# Substitutions in a minibinder against tRNA pseudouridine synthase A

The target was tRNA pseudouridine synthase A from Clostridia.

Target sequence: MVTANIKLIIQYDGTNFNGWQVQKKHPHTRTVQAVLEKALKCIVKEPVTLIGAGRTDSGVHARGQVANFLTQNPIPVEKWPAALNSILPPDVAVVGAEEVPAEFHATYWAKKKTYHYYILNARYPDVFLRNYALHVPQRLNFGDMREAARFILGTHDFKSFCAAGSSVKNHRRTIYEADFSIEGELIVFKITADGFLYKMIRSIVGTLLEIGKGKYPPGWMQEVLEARDRKKSGPTAPPHGLYLDRVFYD

Starting binder sequence: MSELERLLQRAYDALLAEIRKVAARSASSDGDGDDDLDSEEAQRWKRAYDALMTTKRLLEEEKARREQ

Predicted structure:
């Protein structure tokens, strides 16, 4: 019997999900992994374990989540997206598939991940963006925010941005990119790292927003980083502005 | 296929099965949404992966030698 390793590229609107990761303690909670595993089971007629590249929090979106699974089902790889999309709910879509080496592991082969955080910095909310960007009516100093973001570049102990409830012991991560792009009233924070701690990006964004509002100077980011204390960081930003954009394996 | 090729293939298959067992364990754990690449589980995976890739290289070399 021939076993194939299938890599999927997955987009999802996180609004009505309790995150990516299946929660054994809460089997009725709606998770992206469970929805995909249910769809896979329907197609291959047996349980499938789906390995995801990153565990996204409740309400967090993805444009380019990656997951892999093993199967003996003979479906040609290029037909997997259509097969899955025909039975997936409208808030999840498979947008790519490829056969990968048997050794491929979506989590452990990942070299880096890019997330985007969307902020609508505008006087009025946009009702069509209510689930897809964080509305910030306060004037933001982007120069200060951009300056503050430079302090987190490189390798640091990011304990100040690690939420409670994580069992992770090693808080050192390497951030390769952390910068803003601005299109009218829409601000996009792009961050790329070798890995992220629990709610790390949302804590970083929350801290940057406090700086952008003028509550603290840009140098405060360095103080927060050096404190190694979650209580020193800004409030955790809401999940609906956050998107897992891409996972890199090379 | 040479006898060495068959032995290397069996070793590769056994190592791959071990790697998959470790991977399934991580995918099935209750998650906090973190990336602990230095955990005992990640280190176990890395050791098994290194052995697998060494075996794969030897298998590829034996195949190339046979085709000369």
């Amino acid at each position: 019997m021939v076993t194939a390793n299938i890599k999927l590229i997955i987009q999802y609107d996180g609004t009505n999900f309790n995150g990516w990761q299946v929660q054994k303690k809460h089997p009725h909670t709606r998770t992206v992994q469970a929805v995909l595993e249910k769809a896979l089971k329907c197609i291959v007629k047996e349980p499938v374990t789906l390995i995801g590249a990153g565990r996204t929090d409740s309400g967090v979106h993805a444009r380019g989540q990656v997951a892999n699974f093993l199967t003996q089902n003979p479906i040609p790889v290029e037909k997997w997206p259509a097969a899955l999309n025909s039975i997936l709910p409208p808030d999840v879509a498979v947008v790519g598939a490829e056969e990968v080496p048997a050794e491929f592991h979506a989590t452990y082969w990942a070299k880096k991940k890019t997330y985007h955080y969307y902020i609508l910095n505008a006087r009025y909310p946009d009702v069509f963006l209510r689930n897809y960007a964080l509305h910030v009516p306060q004037r933001l100093n982007f120069g200060d925010m951009r300056e503050a973001a430079r302090f987190i570049l490189g390798t640091h102990d990011f304990k100040s941005f690690c939420a409670a409830g994580s069992s992770v012991k090693n808080h050192r991560r390497t951030i390769y990119e952390a910068d803003f792009s601005i299109e009218g009233e829409l601000i996009v924070f792009k961050i790329t790292a070798d890995g992220f701690l629990y709610k790390m990006i949302r804590s970083i964004v929350g801290t940057l927003l406090e700086i952008g509002k003028g509550k603290y100077p840009p140098g405060w980011m360095q103080e927060v980083l050096e404190a190694r204390d979650r209580k020193k960081s800004g409030p955790t930003a809401p999940p609906h502005g956050l998107y897992l954009d891409r996972v890199f394996y090379d | 296929m040479s006898e060495l090729e068959r032995l290397l293939q069996r070793a590769y298959d056994a190592l791959l099965a071990e790697i998959r067992k470790v991977a399934a364990r991580s995918a099935s754990s209750d998650g906090d949404g973190d990336d602990d690449l230095d955990s005992e589980e990640a280190q176990r995976w890395k050791r098994a992966y290194d052995a697998l890739m060494t075996t794969k290289r030897l298998l590829e070399e034996e195949k190339a030698r046979r085709e000369q």

All structures and outcomes described here were computed, and none was measured.

## 1. S28D + D36V

S28D + D36V ranked about level with the starting design, which remained the reference (the best design so far and the parent of the next candidate). At the end of binder helix 1, D28 lacked the hydrogen bond from the S28 backbone to target K24. In the following loop, V36 only grazed the target. The pose shifted, and new hydrogen bonds from binder D34 to target F196 may have offset those lost at target Q21 and K24.

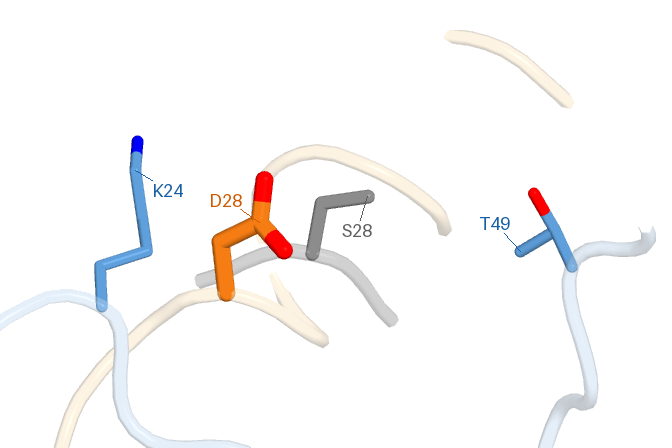
S28D is shown near target K24 and T49, with the old side chain in gray, the new one in orange and target residues in blue. Here and below, any dashes link polar atoms that lie close in one sampled model; the text follows the consensus of the predictions, so the two can differ.

## 2. L16W + G33L

L16W + G33L was predicted to bind worse and was dropped. In the reference, binder L16 in helix 1 rested against target A102, while loop residue G33 made little contact. The candidate could not be placed reliably, so crowding by tryptophan and loss of glycine's flexibility remained only possible explanations.

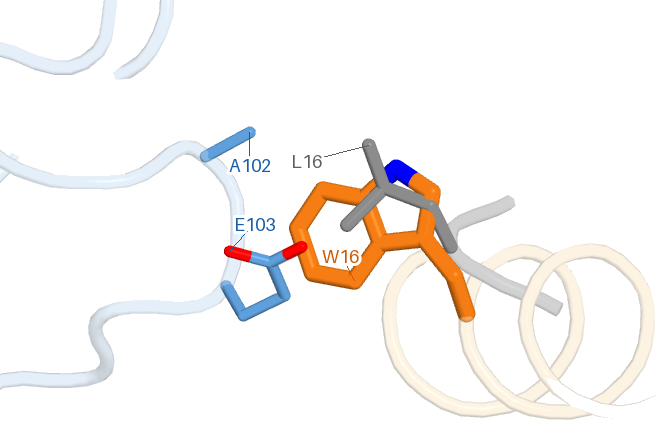
L16W is shown beside target A102 and E103.

## 3. D30E + D32P

The calculation favored D30E + D32P, and both loop substitutions entered the reference. Binder D30 had hydrogen-bonded to the backbone of target K24; E30, longer by one methylene, also reached the K25 backbone and lay against Q23. Binder P32 extended a contact with target S166 to G165 and Y198. Nearby, binder D34 and D35 gained contacts with target Y198 and G195, respectively, although binder S28 lost its hydrogen bond. Longer reach and a stiffer loop may both have helped.

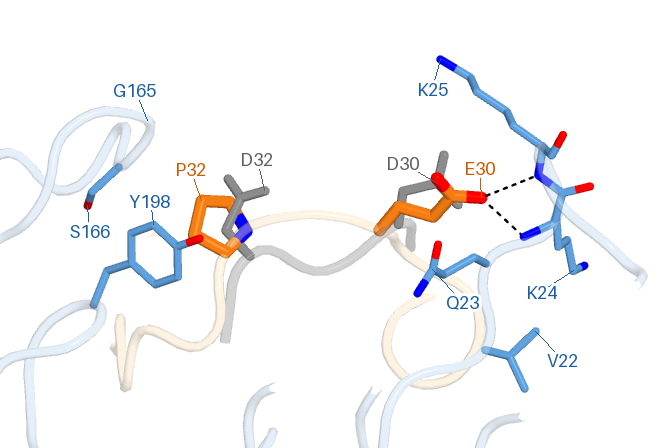
D30E + D32P is shown with target Q23, K24, K25, G165, S166 and Y198.

## 4. A23F + S26Y + Y49I

A23F + S26Y + Y49I ranked lower than the new reference and was not kept. In binder helix 1, F23 met target I51 and L70, and Y26 met target Y108, where the smaller residues had made little contact. In helix 2, however, I49 largely lost the packing of Y49 against target W109, and the binder loop gave up hydrogen bonds to target R55 and K24. These losses may have outweighed the added aromatic packing.

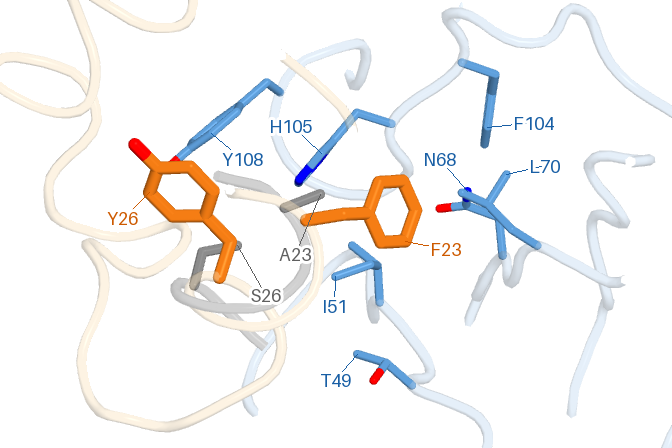
A23F and S26Y are shown with target residues including I51, L70, H105 and Y108.

## 5. Y12D + M53E

Y12D + M53E was predicted to destabilize the complex, so the reference stood. Both original binder residues had engaged target E103, Y12 through a hydrogen bond from helix 1 and M53 through packing from helix 2. The short D12 made no consistent contact, and E53 placed a negative charge beside the target glutamate. The missing bond and charge repulsion were both plausible causes.

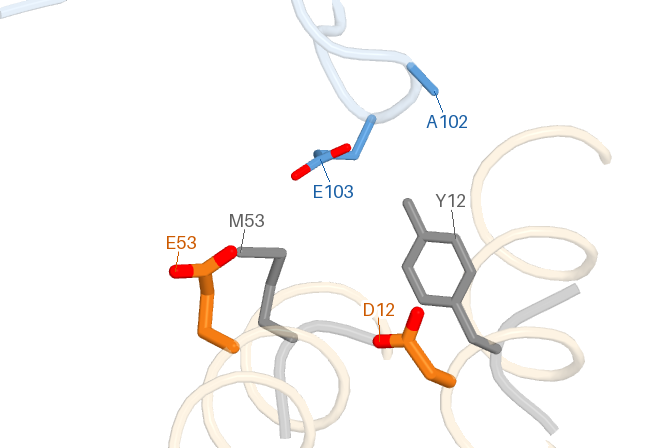
Y12D + M53E is shown near target A102 and E103.

## 6. L16Q + L52M

L16Q + L52M gave a far poorer predicted binder and was discarded. Binder L16 and L52, one on each helix, had covered the adjacent target residues A102 and E103. No dependable pose emerged. Polar glutamine may have been ill suited to the alanine's methyl group, but its effect could not be separated from that of methionine.

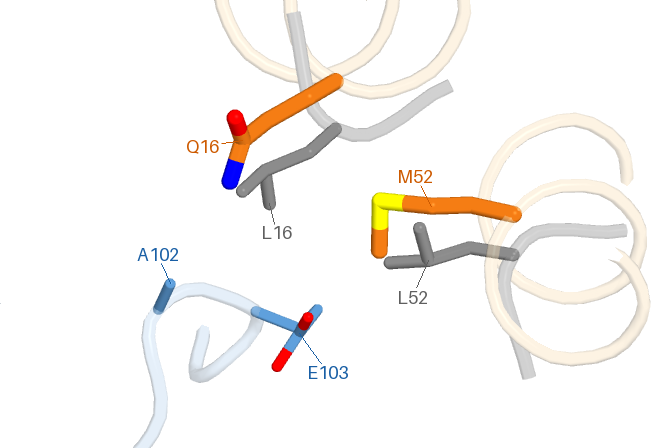
L16Q + L52M is shown with target A102 and E103.

## 7. A27L + S28E

A27L + S28E was disfavored by the calculation and was not retained. Near the end of binder helix 1, A27 had sat against target I51, with its backbone hydrogen-bonded to target Q21 and Q33. L27 kept none of these contacts, and binder S29 lost its bonds to target Q21 and R55, although E28 gained packing against target K24. Leucine may have been too large to let the helix end approach closely.

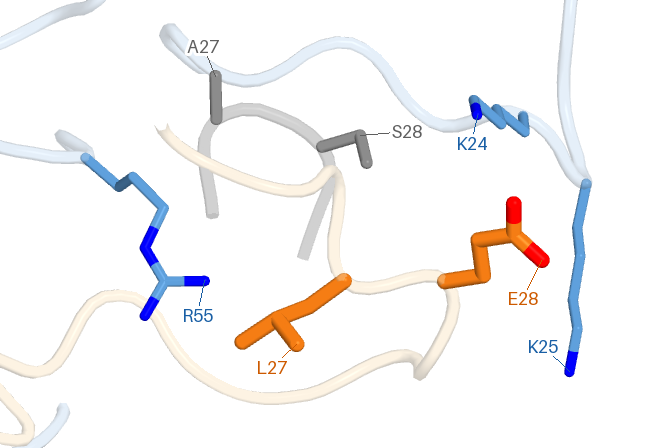
A27L + S28E is shown near target K24, K25 and R55, with the old binder overlaid on the new pose.

## 8. D36S + E41S

With D36S + E41S, predicted binding was worse, and the reference was unchanged. In the binder loop, S36 lost the contact of D36 with target V168, and D34 moved from target S166 and V168 toward R55 and K113. Binder position 41, in helix 2, only brushed target Y108 in either form. The rearranged loop offered the more visible explanation, though neither substitution was tested alone.

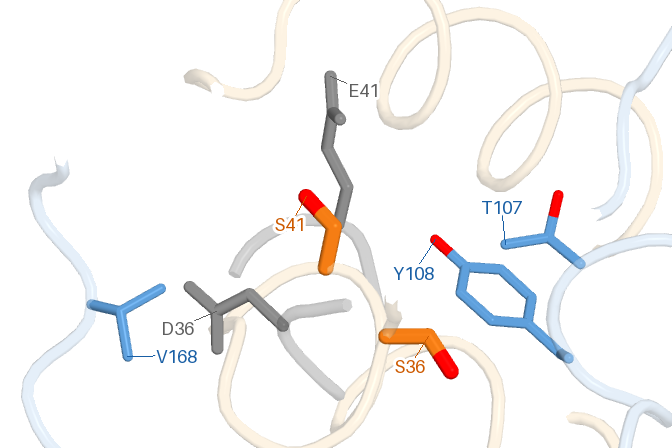
D36S + E41S is shown with target T107, Y108 and V168.

## 9. P32S + L52R

P32S + L52R left the ranking essentially unchanged and was not adopted. Binder R52 kept the leucine's packing against target E103 and added a salt bridge to it, but binder Y12 lost its hydrogen bond to the same glutamate. In the loop, S32 still met target Y198 but no longer G165 or S166. The gains and losses may have canceled.

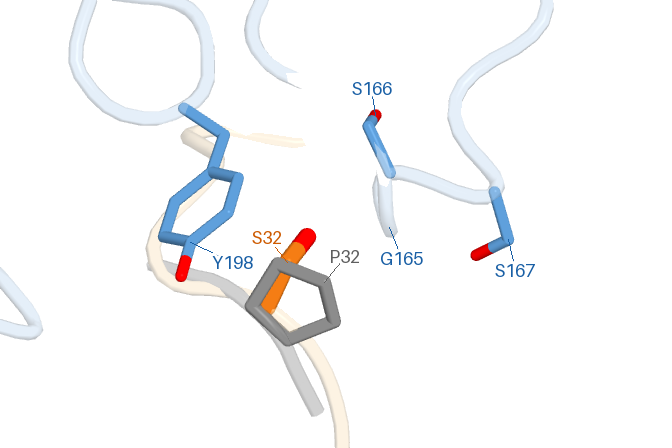
P32S is shown with target G165, S166, S167 and Y198.

## 10. G31V + D34P + A42K

The candidate carrying G31V + D34P + A42K ranked lower and was set aside. Binder D34 had hydrogen-bonded to target S166 and the Y198 backbone; proline, lacking the carboxylate, lay instead against target G54, R55 and T107. Binder P32 also left target S166 and Y198. The backbone of binder V31 gained a bond to target R55, and K42 in helix 2 contacted target Y108 as alanine had. Displacement of the loop was a plausible cause.

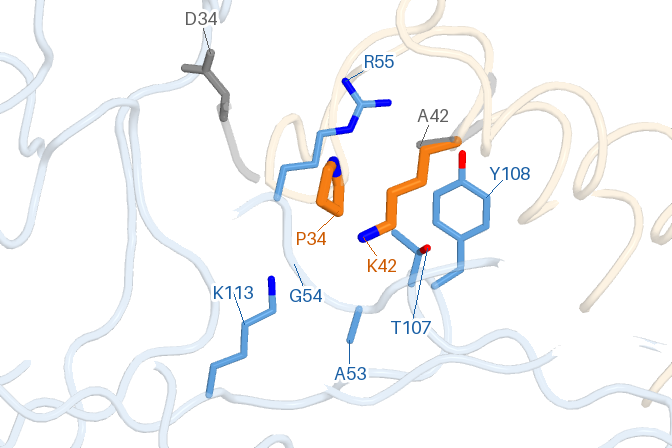
D34P and A42K are shown near target G54, R55, T107 and Y108, with the old binder overlaid on the new pose.

## 11. A24E + S26T + A42K

A24E + S26T + A42K was predicted to stabilize the complex, and all three substitutions joined the reference. In binder helix 1, the longer E24 reached target T49, which alanine had scarcely met, and the T26 backbone hydrogen-bonded to target R55. Binder K42 stayed against target Y108, a contact to which lysine's long aliphatic stem is suited. Binder D34 and L37 gained packing against target L197 and R173, while losing a bond to Y198 and a contact with Y108, respectively. No single substitution could be credited.

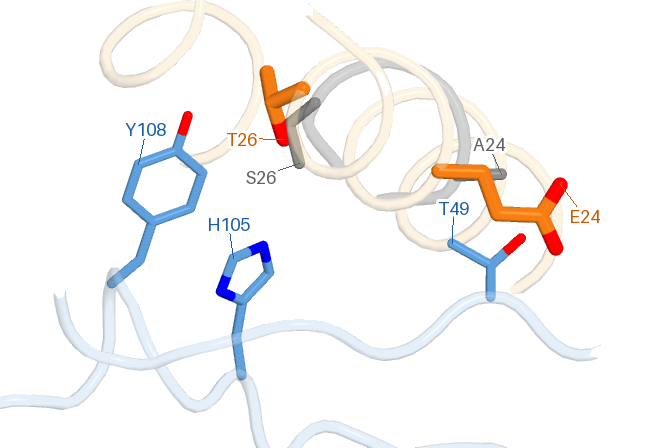
A24E and S26T are shown with target T49, H105 and Y108.

## 12. M53A + K56F

M53A + K56F was predicted to bind far worse and was rejected. Both positions in binder helix 2 had faced target E103, M53 packing against it and K56 forming a salt bridge. The candidate had no reliable pose, but losing both the packing surface and the complementary charge could account for the result.

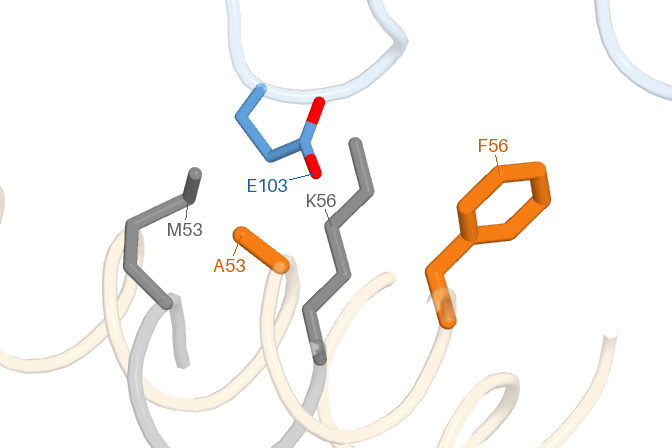
M53A + K56F is shown beside target E103.

## 13. K42A + Y49W

The calculation strongly disfavored K42A + Y49W, and the reference was retained. Binder A42 still contacted target Y108, and W49, like the tyrosine, contacted target E103 and W109. Binder S29 lost a backbone bond to target R55 and binder M53 left target E103, while binder T26 gained a bond to target Y108. These modest changes did not explain so large a drop.

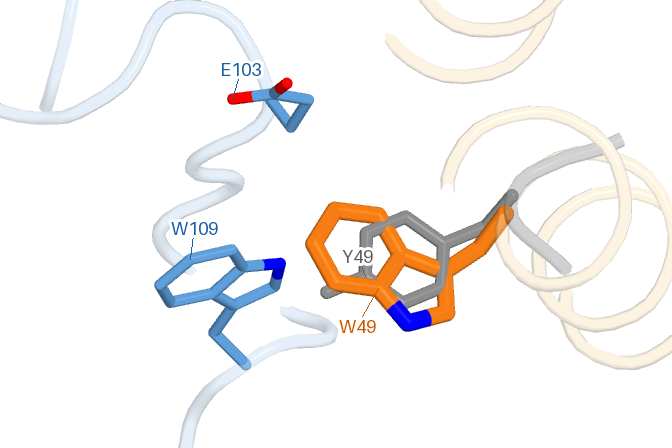
Y49W is shown with target E103 and W109.

## 14. T26E + S28N

T26E + S28N produced a better predicted binder, which became the reference. Binder E26 preserved the backbone hydrogen bond to target R55 and added a salt bridge to that arginine. N28 settled against target K24, which serine had only skimmed. A backbone bond to target R55 passed from binder S29 to G31, and some packing against target I51 and E103 was lost. Charge pairing probably contributed, although its effect was not separated from that of N28.

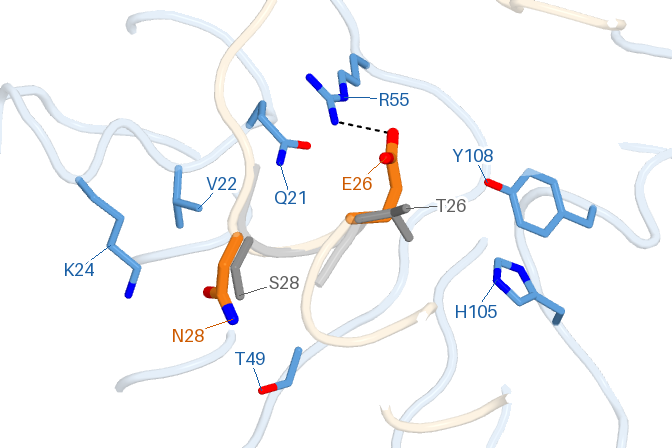
T26E + S28N is shown with target residues including Q21, K24, R55 and Y108.

## 15. Y12D + L16Y

Y12D + L16Y ranked far lower and was not carried forward. In the reference, binder Y12 hydrogen-bonded to target E103, and L16, one helical turn away, lay against target A102. The candidate's placement was uncertain. An acidic residue near the target glutamate, as in candidate 5, and a bulkier side chain at binder position 16 were both possible liabilities.

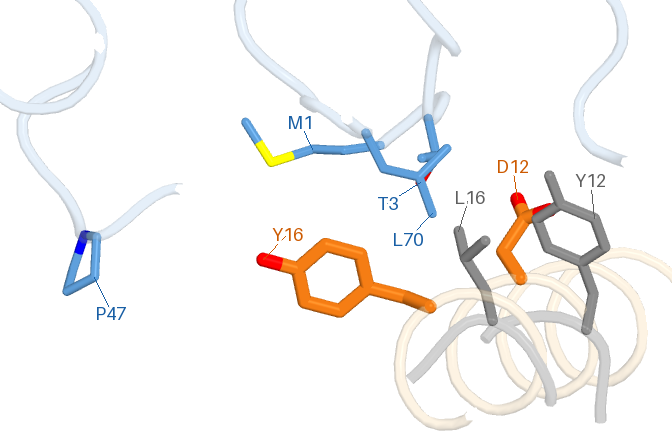
Y12D + L16Y is shown near target M1, T3, P47 and L70, with the old binder overlaid on the new pose.

## 16. L16Y + E26T

L16Y + E26T was predicted to destabilize the complex greatly, leaving the reference in place. Binder Y16 kept the contact with target A102, hydrogen-bonded to its backbone and reached target L70. Binder T26 bonded to target Y108 but lacked both links from E26 to target R55, and binder G31 also lost its bond to that arginine. Those losses may have mattered, but the tyrosine could have carried its own cost despite its added contacts.

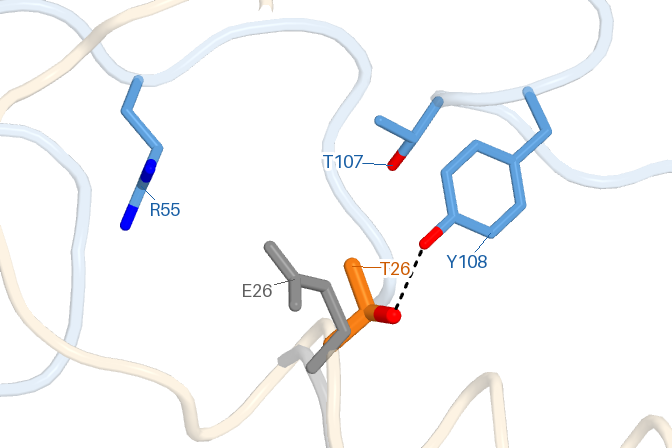
E26T is shown with target R55, T107 and Y108.

## 17. L16Y + G31V

L16Y + G31V was a much poorer predicted binder and was dropped. Binder Y16 again added a hydrogen bond to the backbone of target A102, and V31 kept the glycine's backbone bond to target R55. Elsewhere, binder A23, S29 and D38 lost interactions with target I51, R55 and N170, respectively. The contacts at the substituted positions did not explain the decline; tyrosine may have nudged the helix, or valine may have strained the loop.

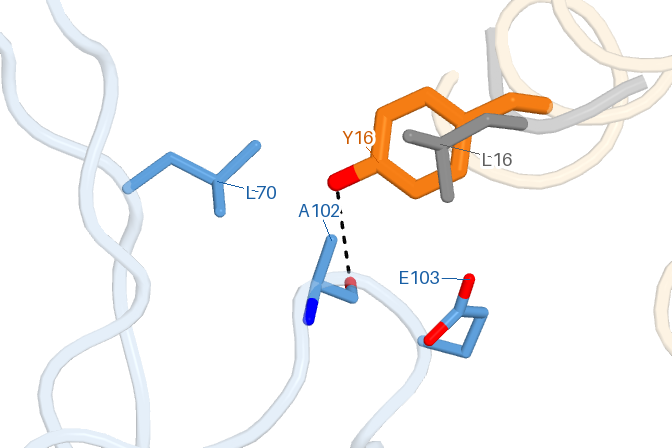
L16Y is shown with target L70, A102 and E103.

## 18. Y12D + L16Y + Y49S

Y12D + L16Y + Y49S was predicted to bind much worse and was not kept. It replaced the binder residues that had hydrogen-bonded to target E103 and packed against target A102 and W109. No trustworthy pose was obtained, so weakened anchoring of both helices could only be inferred.

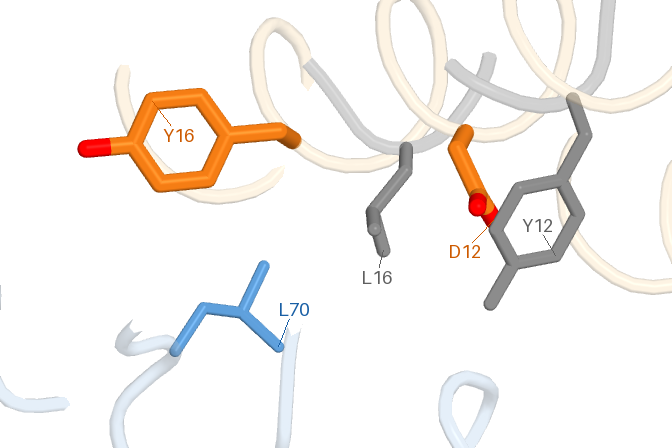
Y12D and L16Y are shown near target L70, with the old binder overlaid on the new pose.

## Final design and what the predictions favored

Candidate 14 was the best design overall. It differed from the start by A24E + S26E + S28N + D30E + D32P + A42K, ranked far higher, and had a confidently predicted interface.

Final binder sequence: MSELERLLQRAYDALLAEIRKVAEREANSEGPGDDDLDSEEKQRWKRAYDALMTTKRLLEEEKARREQ

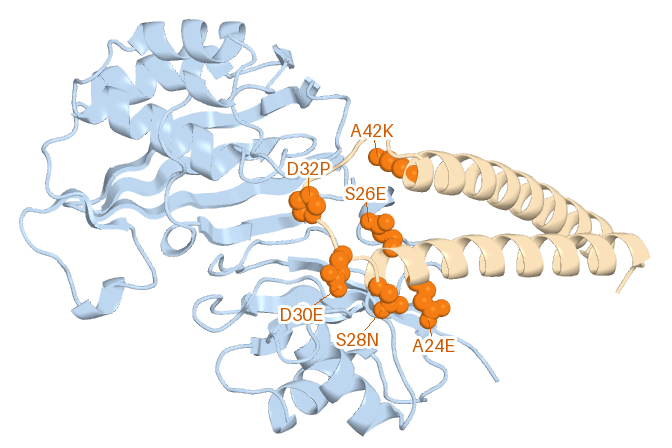
The final complex is shown with the target in pale blue, the binder in pale orange and the side chains that differ from the start as orange spheres.

The predictions favored keeping the original helical residues around target A102, E103 and W109. Target E103 received a hydrogen bond from binder Y12, nonpolar packing from L52 and M53, and a positive charge from K56. Binder L16 covered target A102, and binder R20 rested against target L70. The aromatic target residues Y108 and W109 were met by binder K42, W45 and Y49.

The favored substitutions clustered at the end of helix 1 and in the loop. There the predictions favored glutamates at binder positions 24, 26 and 30, reaching target T49, R55 and the K24–K25 backbone, respectively. These accompanied a small alanine at 27, asparagine at 28, serine at 29, glycine at 31 and proline at 32. Binder aspartates held the rest of the loop, with D34 at target S166 and Y198, D35 at K113 and F196, D36 at V168, and D38 at N170.

The calculation disfavored candidates that put acidic residues near target E103 or removed the lysine paired with it. It also disfavored those that enlarged binder A27 or the loop glycines, or replaced D34, Y49 or L16, even when the replacement added contacts. Because substitutions were always tested in combination, these preferences for individual positions remained inferences.